Engineer: The target is a DUF2513 domain-containing protein.

Target sequence: MKLNPDCVRDILLTAEENCDFLSPWDFHKGDSIDRLNSYSHEEIAYHIRQCELSRLLEAVEYCDGGDWITITDLTPDGHKFLADIRSDTVWKDVKEVSQKVGSSSLSSLSQIATGIISAIIKSHLGIT

Starting minibinder sequence: MKALEKMKDPKLARYAFISLERLSKKIRKYLPGASEEEVRNLARYFLRKFFKGKGVSEEEIEEIVDDFMEEYYSQ

The predicted pose of the binder on its target:
């Protein structure tokens, strides 16, 4: 399946809202989650796996043939990436750069996000 | 866990049972000094979130919490 960056961002936002100390996000097939309702269960499951493989999510388990997915938390890298891409303005720029360079892998999105955030910080500090 | 056995959705009941076993282990590992009230509040918070939008009433949740507390302290 082709990577959908918006689905990745929406998954990370949902994990942030639902993962607590000792209390994971339990995602069941057919759950109505406003942020995820435009994606099929298959697309959500695919992108959860991509996030897990990229070490953005901690202790993901696929139960009952993937109809029940338990997500323990965001990793530190997951929190950092989400913090970088949370702003709609930044996220739009990340996607535009990704399209321009012809790469939409999670690795490239993360590198682009880091670069854009670094440039914003340098601009605010008067460093060029 | 008699309250879980009464549920209309046996799949959801099985998921809840497994998840409560995991919660019990985490509380013992990370919060070994937790009071009965604290353990009960954690179980209630977890179950409200777990069953959100699943048609499980607060009354049913309290029954499951009661069963969890009996099991947790029967060790």
């Amino acid at each position: 399946m082709k990577l959908n960056p918006d689905c990745v961002r929406d998954i990370l936002l949902t994990a942030e809202e639902n993962c607590d100390f000792l209390s994971p996000w339990d995602f069941h097939k057919g759950d109505s989650i406003d942020r995820l309702n435009s994606y099929s269960h298959e697309e959500i499951a695919y992108h959860i796996r991509q996030c897990e493989l990229s070490r953005l999510l901690e202790a993901v388990e696929y139960c009952d043939g993937g109809d029940w997915i338990t997500i323990t938390d965001l990793t530190p890298d997951g929190h950092k990436f989400l913090a970088d891409i949370r702003s709609d303005t930044v996220w739009k720029d990340v996607k535009e750069v990704s399209q321009k360079v012809g790469s939409s892998s999670l690795s490239s999105l993360s590198q682009i996000a880091t670069g854009i955030i670094s440039a914003i910080i340098k601009s605010h500090l008067g460093i060029t | 866990m008699k309250a879980l056995e009464k549920m209309k959705d046996p799949k959801l009941a099985r998921y809840a049972f497994i998840s409560l076993e995991r919660l019990s282990k985490k509380i013992r590992k990370y919060l070994p000094g937790a009071s009965e009230e604290e353990v009960r509040n954690l179980a209630r918070y977890f179950l409200r979130k777990f069953f959100k939008g699943k048609g499980v009433s607060e009354e049913e949740i309290e029954e499951i919490v009661d069963d969890f507390m009996e099991e947790y302290y029967s060790q």

Analyst: The structures and binding effects here are plausible, but all are computed rather than measured.

Engineer: The starting design is our template. What does the substitution Y15K, in the binder's second helix, do?

Analyst: It is predicted to be harmful. Binder Tyr15 lies against target His28, Asp64 and Trp68 and hydrogen-bonds to that aspartate. The lysine variant has no reliable placement on the target. Its charge should suit an aspartate, but its slender chain may be a poor replacement for a flat ring.

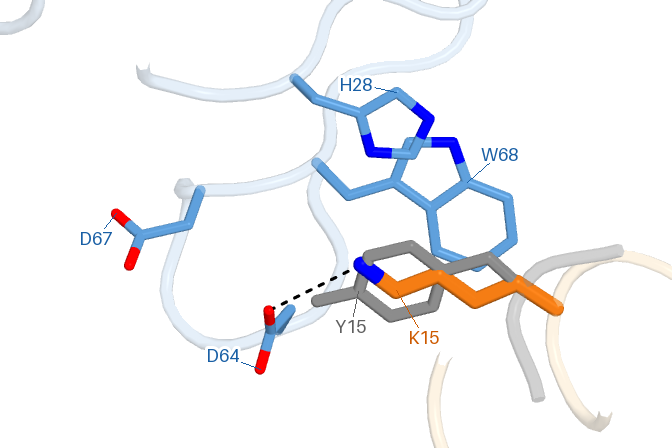
Y15K beside target His28, Asp64, Asp67 and Trp68, with the old side chain gray, the new one orange and target residues blue. In every panel, a dashed line is a polar contact in that particular model; the text counts only contacts that most of the models share.

Engineer: What about R22N and K26W in helix 2, with F50I in helix 3?

Analyst: Together they are predicted to be very harmful. In the template, binder Arg22 forms a salt bridge with target Glu61, Lys26 rests on target Leu22, and Phe50 covers target Asp26 and His28. The variant's binding arrangement is uncertain, and no single substitution can be blamed.

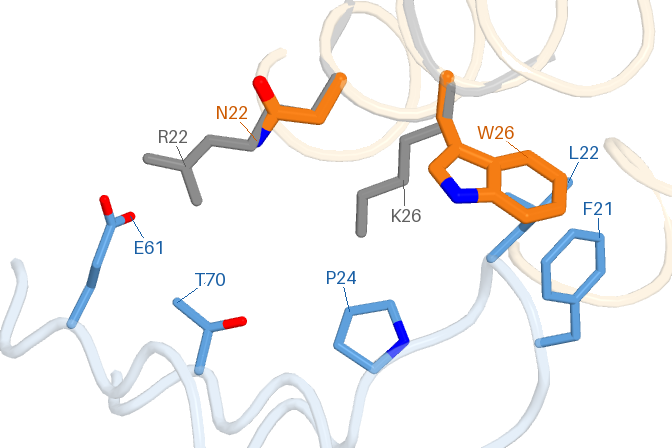
K26W and R22N, laid onto the template's pose, near target Phe21, Leu22 and Glu61.

Engineer: And K49Y in helix 3, with K54E in the following loop?

Analyst: The pair is predicted to be strongly harmful. Binder Lys49 pairs with target Asp20 and hydrogen-bonds to the target's Ser23 side chain and the backbone of Asn18, Ser23 and Pro24. Binder Lys54 touches target His28 and pairs with Asp31. No dependable complex emerges, plausibly because both positive charges facing these aspartates are gone.

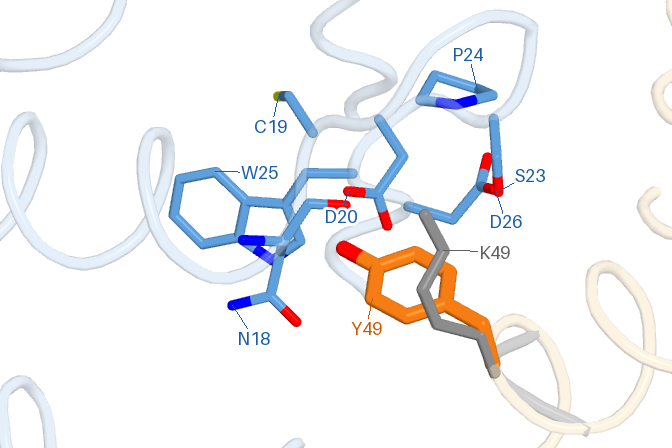
K49Y, laid onto the template's pose, among target Asn18, Asp20, Ser23 and Pro24.

Engineer: How does F46S, in helix 3, fare?

Analyst: It is predicted to be harmless but no improvement, so the template stays. Binder Phe46 only grazes target Ser23, Pro24 and Asp26, and serine just brushes Ser23. Meanwhile, binder Leu42 replaces Tyr30 against target Leu22. The phenyl ring apparently contributes little.

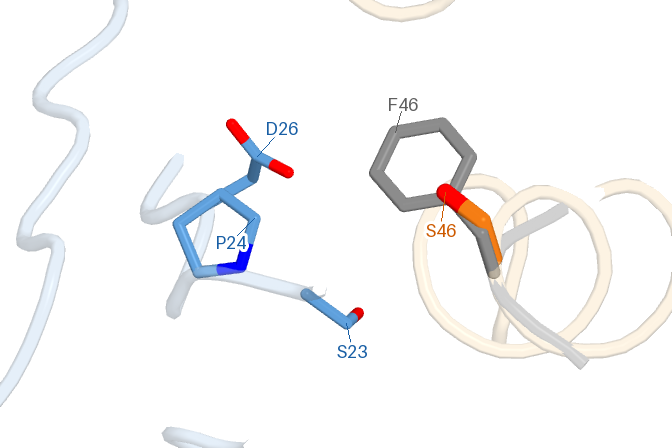
F46S beside target Ser23, Pro24 and Asp26.

Engineer: This round combines Y15F, L23I and I27V, all in helix 2. What happens?

Analyst: These are predicted to be very harmful, conservative as they look. Phenylalanine lacks the hydroxyl that binder Tyr15 offers target Asp64, while binder Leu23 and Ile27 only skim target Leu22 to begin with. The missing hydrogen bond or altered helix packing could matter, but the variant cannot be placed reliably and the effects are not separable.

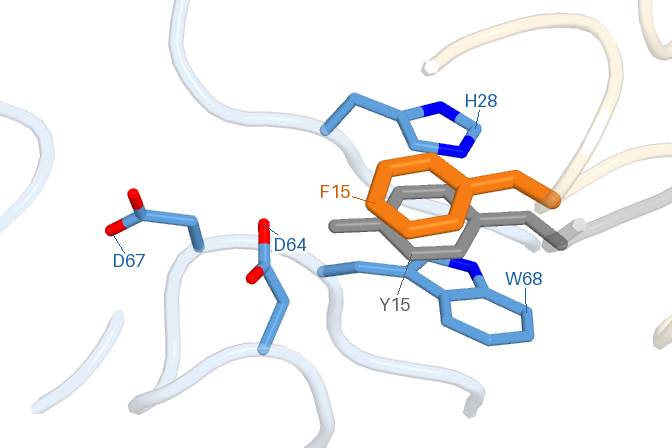
Y15F near target His28, Asp64, Asp67 and Trp68.

Engineer: What does reversing a charge in helix 2 with R14E do?

Analyst: The prediction is that it is harmless, with no gain to carry forward. Binder Arg14 has a salt bridge to target Asp64, whereas glutamate makes no lasting contact. That bridge seems dispensable, perhaps because binder Lys11 and Tyr15 also engage the same aspartate.

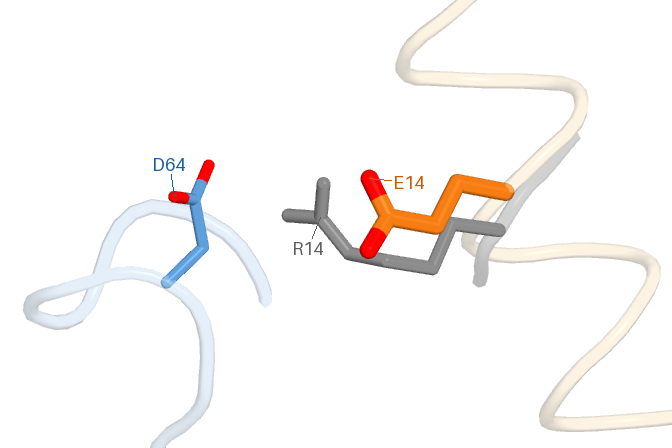
R14E beside target Asp64.

Engineer: And K26I, further along that helix?

Analyst: That is predicted to be harmful. Binder Lys26 leans on target Leu22, and with isoleucine the binder's position becomes uncertain. Lysine's flexible hydrocarbon stem may fit where a branched side chain does not, even against a hydrophobic partner.

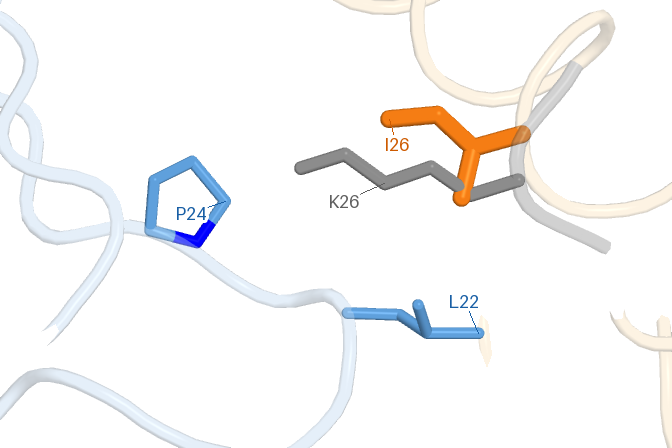
K26I near target Leu22 and Pro24.

Engineer: What about K11Y, near the start of helix 2?

Analyst: It too is predicted to be harmful. Binder Lys11 forms salt bridges with target Asp64 and Asp67, which neutral tyrosine cannot do. Losing positive charge near this acidic patch may be the cost, though there is no trustworthy bound structure to confirm it.

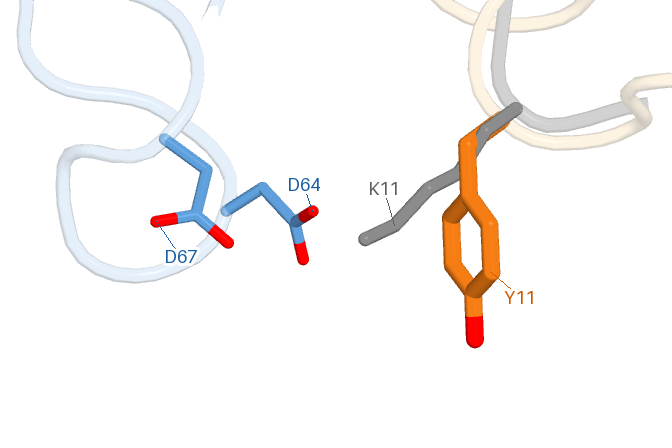
K11Y beside target Asp64 and Asp67.

Engineer: Back in helix 3, what comes of F46H?

Analyst: It is predicted to be very helpful, and this design becomes the template. Where phenylalanine made only glancing contact, binder His46 hydrogen-bonds to target Ser23. Elsewhere, binder Leu23 settles on target Leu22 and Phe50 on target Trp68, while binder Lys11 loses its bridge to target Asp64. Histidine seems to combine the polarity phenylalanine lacks with the reach serine lacks.

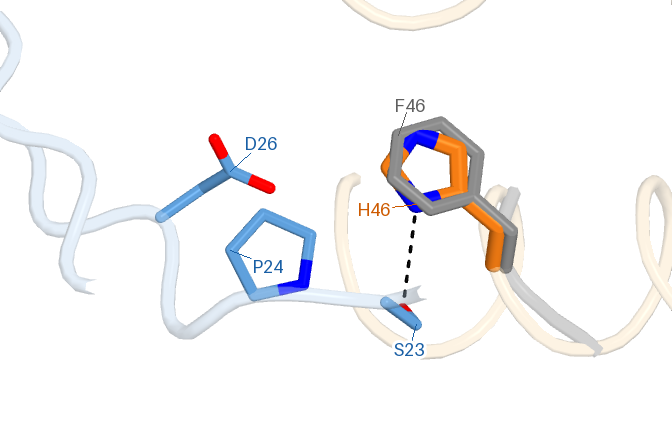
F46H beside target Ser23, Pro24 and Asp26.

Engineer: How about Y15R in helix 2, with L42Q in helix 3?

Analyst: The pair is predicted to be helpful, and both join the template. Binder Arg15 keeps tyrosine's packing on target His28, Asp64 and Trp68, and now forms a hydrogen bond to His28 and a salt bridge to Asp64. Its flat, charged end plausibly suits this mixed aromatic and acidic patch. Binder Gln42 sits against target Leu22, which leucine hardly reached. Among other shifts, binder Lys11 loses its bridge to target Asp67. Neither substitution can take sole credit.

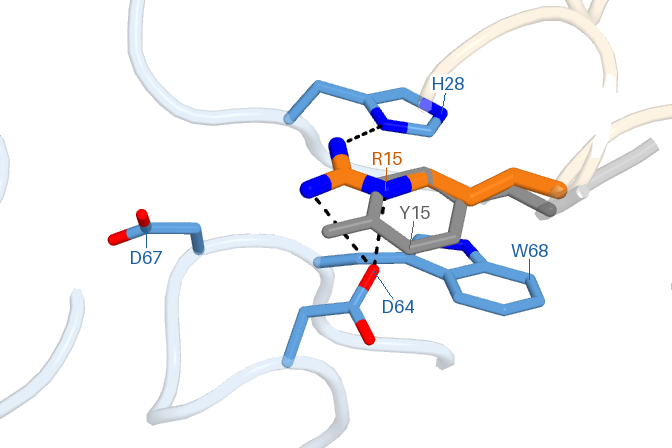
Y15R among target His28, Asp64, Asp67 and Trp68.

Engineer: What does R22E, in helix 2, do?

Analyst: It is predicted to be harmless, and the template keeps arginine. The salt bridge from binder Arg22 to target Glu61 disappears and glutamate finds no stable partner, while binder Leu31 regains contact with target Leu22. This charge pair appears to add little.

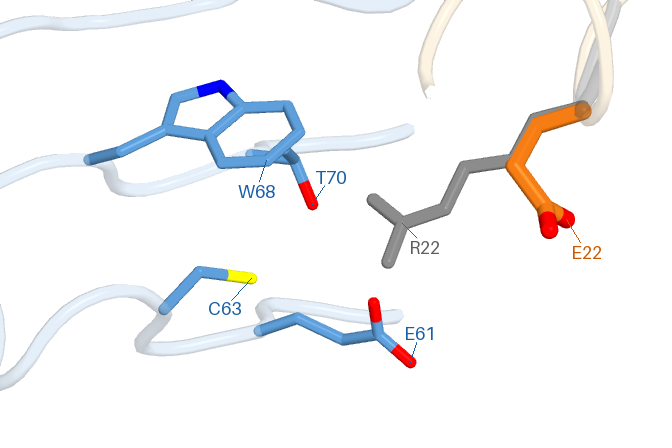
R22E near target Glu61, Cys63, Trp68 and Thr70.

Engineer: And F50L, in helix 3?

Analyst: This one is predicted to be highly harmful. Binder Phe50 spans target Asp26 and His28, but leucine reaches only Asp26. Binder Arg15 also stops packing against target Asp64, and binder Leu23 against target Leu22. The broad ring probably helps seat the binder on this target strand.

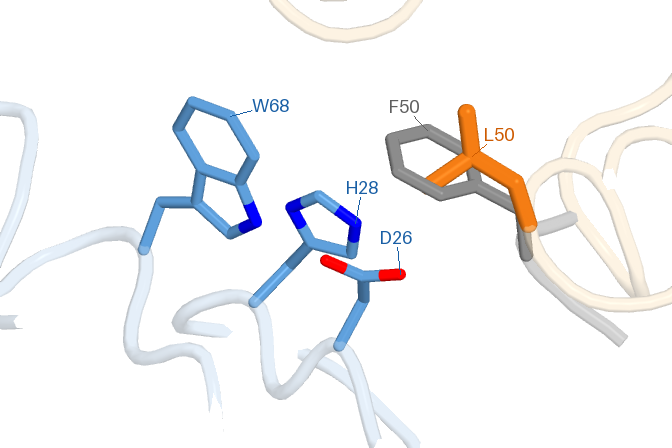
F50L beside target Asp26, His28 and Trp68.

Engineer: What about K8S in a loop, F17G in helix 2 and I64V in helix 4?

Analyst: The combination is predicted to be helpful, and all three enter the template. None of these positions steadily touches the target, before or after. Elsewhere, binder Leu31 gains packing on target Leu22 and Lys49 shifts its packing from target Asn18 to Ser23, while some other contacts fade. The contacts do not explain the gain.

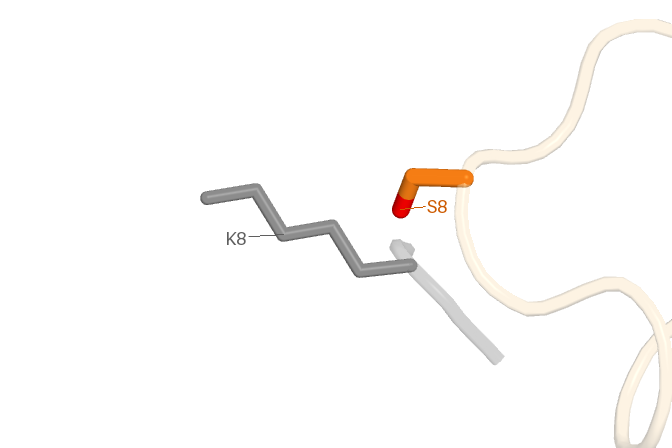
K8S, with no target residue close enough to be drawn.

Engineer: How does K26F in helix 2 fare alongside Y45R and H46S in helix 3?

Analyst: That set is predicted to be harmful. Binder Phe26 meets target Leu22, as lysine did. Binder Arg45 trades tyrosine's hydrogen bond and packing with target Asp20 for a hydrogen bond to the backbone of target Phe21, and binder Ser46 loses histidine's bond to target Ser23. That loss fits the earlier rounds at position 46, but any of the three could contribute.

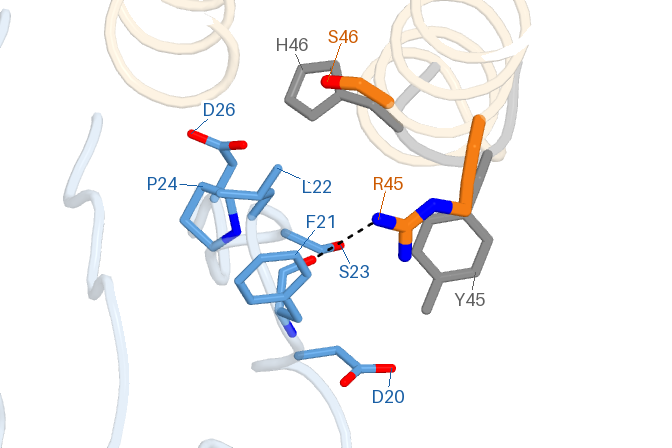
Y45R and H46S near target Asp20, Phe21, Leu22 and Ser23.

Engineer: What does K49M do by itself?

Analyst: It is predicted to be severely harmful. Methionine merely brushes target Asn18, giving up binder Lys49's salt bridge to target Asp20 and its hydrogen bonds to target Asn18, Ser23 and Pro24. The two side chains are similar in size, so the charged, hydrogen-donating tip is probably what matters.

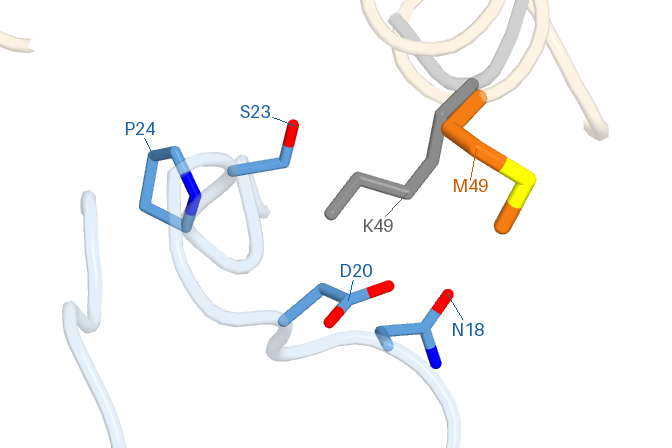
K49M among target Asn18, Asp20, Ser23 and Pro24.

Engineer: And R15I, in helix 2?

Analyst: A strongly harmful effect is predicted. Binder Arg15 engages target His28, Asp64 and Trp68, whereas the isoleucine variant finds no convincing placement. Short, branched and nonpolar, isoleucine likely supplies neither the reach nor the hydrogen bonding that arginine and tyrosine share.

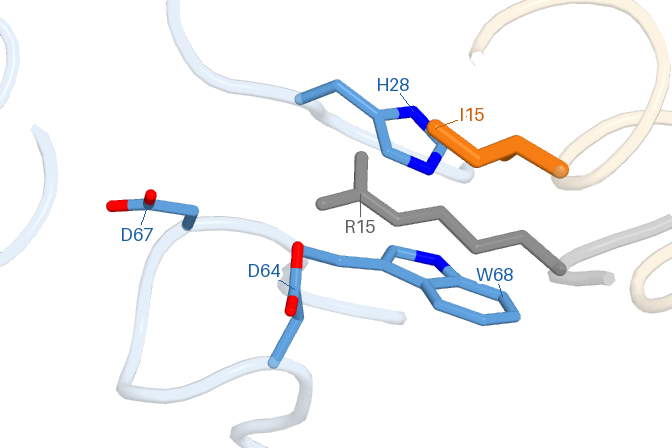
R15I near target His28, Asp64, Asp67 and Trp68.

Engineer: What if R15Y and Q42L restore the starting residues at those positions?

Analyst: The reversal is predicted to be harmful, so the template stands. Binder Tyr15 preserves the packing and hydrogen-bonds to target Asp64, but lacks arginine's salt bridge and its hydrogen bond to target His28. Binder Leu42 contacts target Leu22, as glutamine does. That points toward position 15, although the two substitutions again come together.

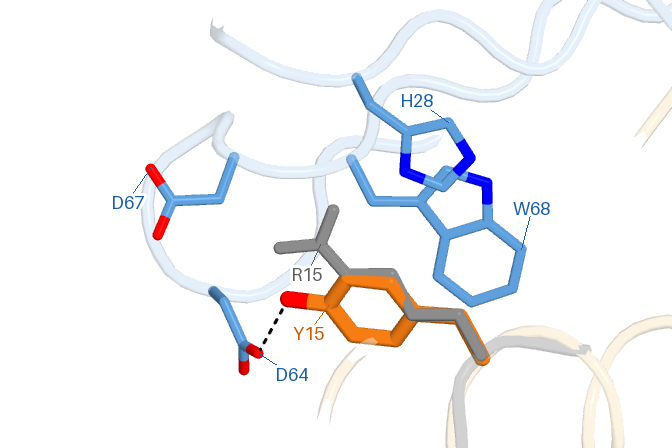
R15Y beside target His28, Asp64, Asp67 and Trp68.

Engineer: Which design is best overall?

Analyst: The template carrying K8S, Y15R, F17G, L42Q, F46H and I64V, which is predicted to be far better than the start.

Its sequence: MKALEKMSDPKLARRAGISLERLSKKIRKYLPGASEEEVRNQARYHLRKFFKGKGVSEEEIEEVVDDFMEEYYSQ

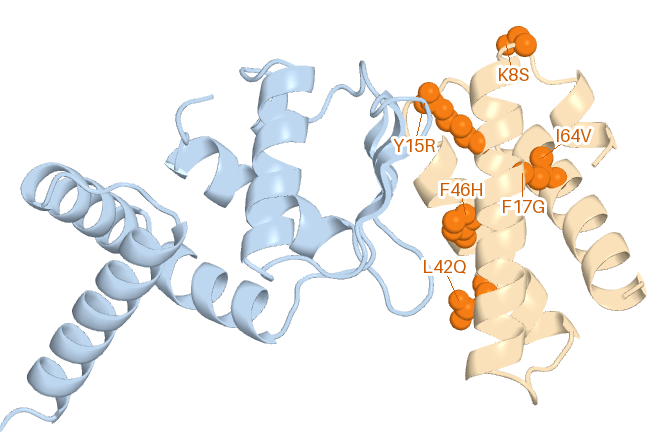
The whole final complex, with the target pale blue, the binder pale orange and side chains that differ from the start as orange spheres.

Engineer: So what does this target want from a binder?

Analyst: In helix 3, the predictions favor lysine at binder position 49, donating hydrogen bonds around the target's Asp20 loop, histidine at 46, reaching target Ser23, and phenylalanine at 50, lying across target Asp26 and His28. At binder position 15 they favor a long side chain with a flat, hydrogen-bonding end for target His28, Asp64 and Trp68. Arginine does best there, in company with binder Gln42. Binder Leu23, Lys26, Tyr30, Leu31 and Gln42 supply packing around target Leu22.

The predictions argue against removing the charge at binder position 49, swapping the ring at 50 for an aliphatic side chain, or placing lysine or isoleucine at 15, isoleucine at 26 or tyrosine at 11. The salt bridges from binder Arg14 and Arg22 each appear expendable, so the predictions give priority to charges that also pack and hydrogen-bond with several target residues.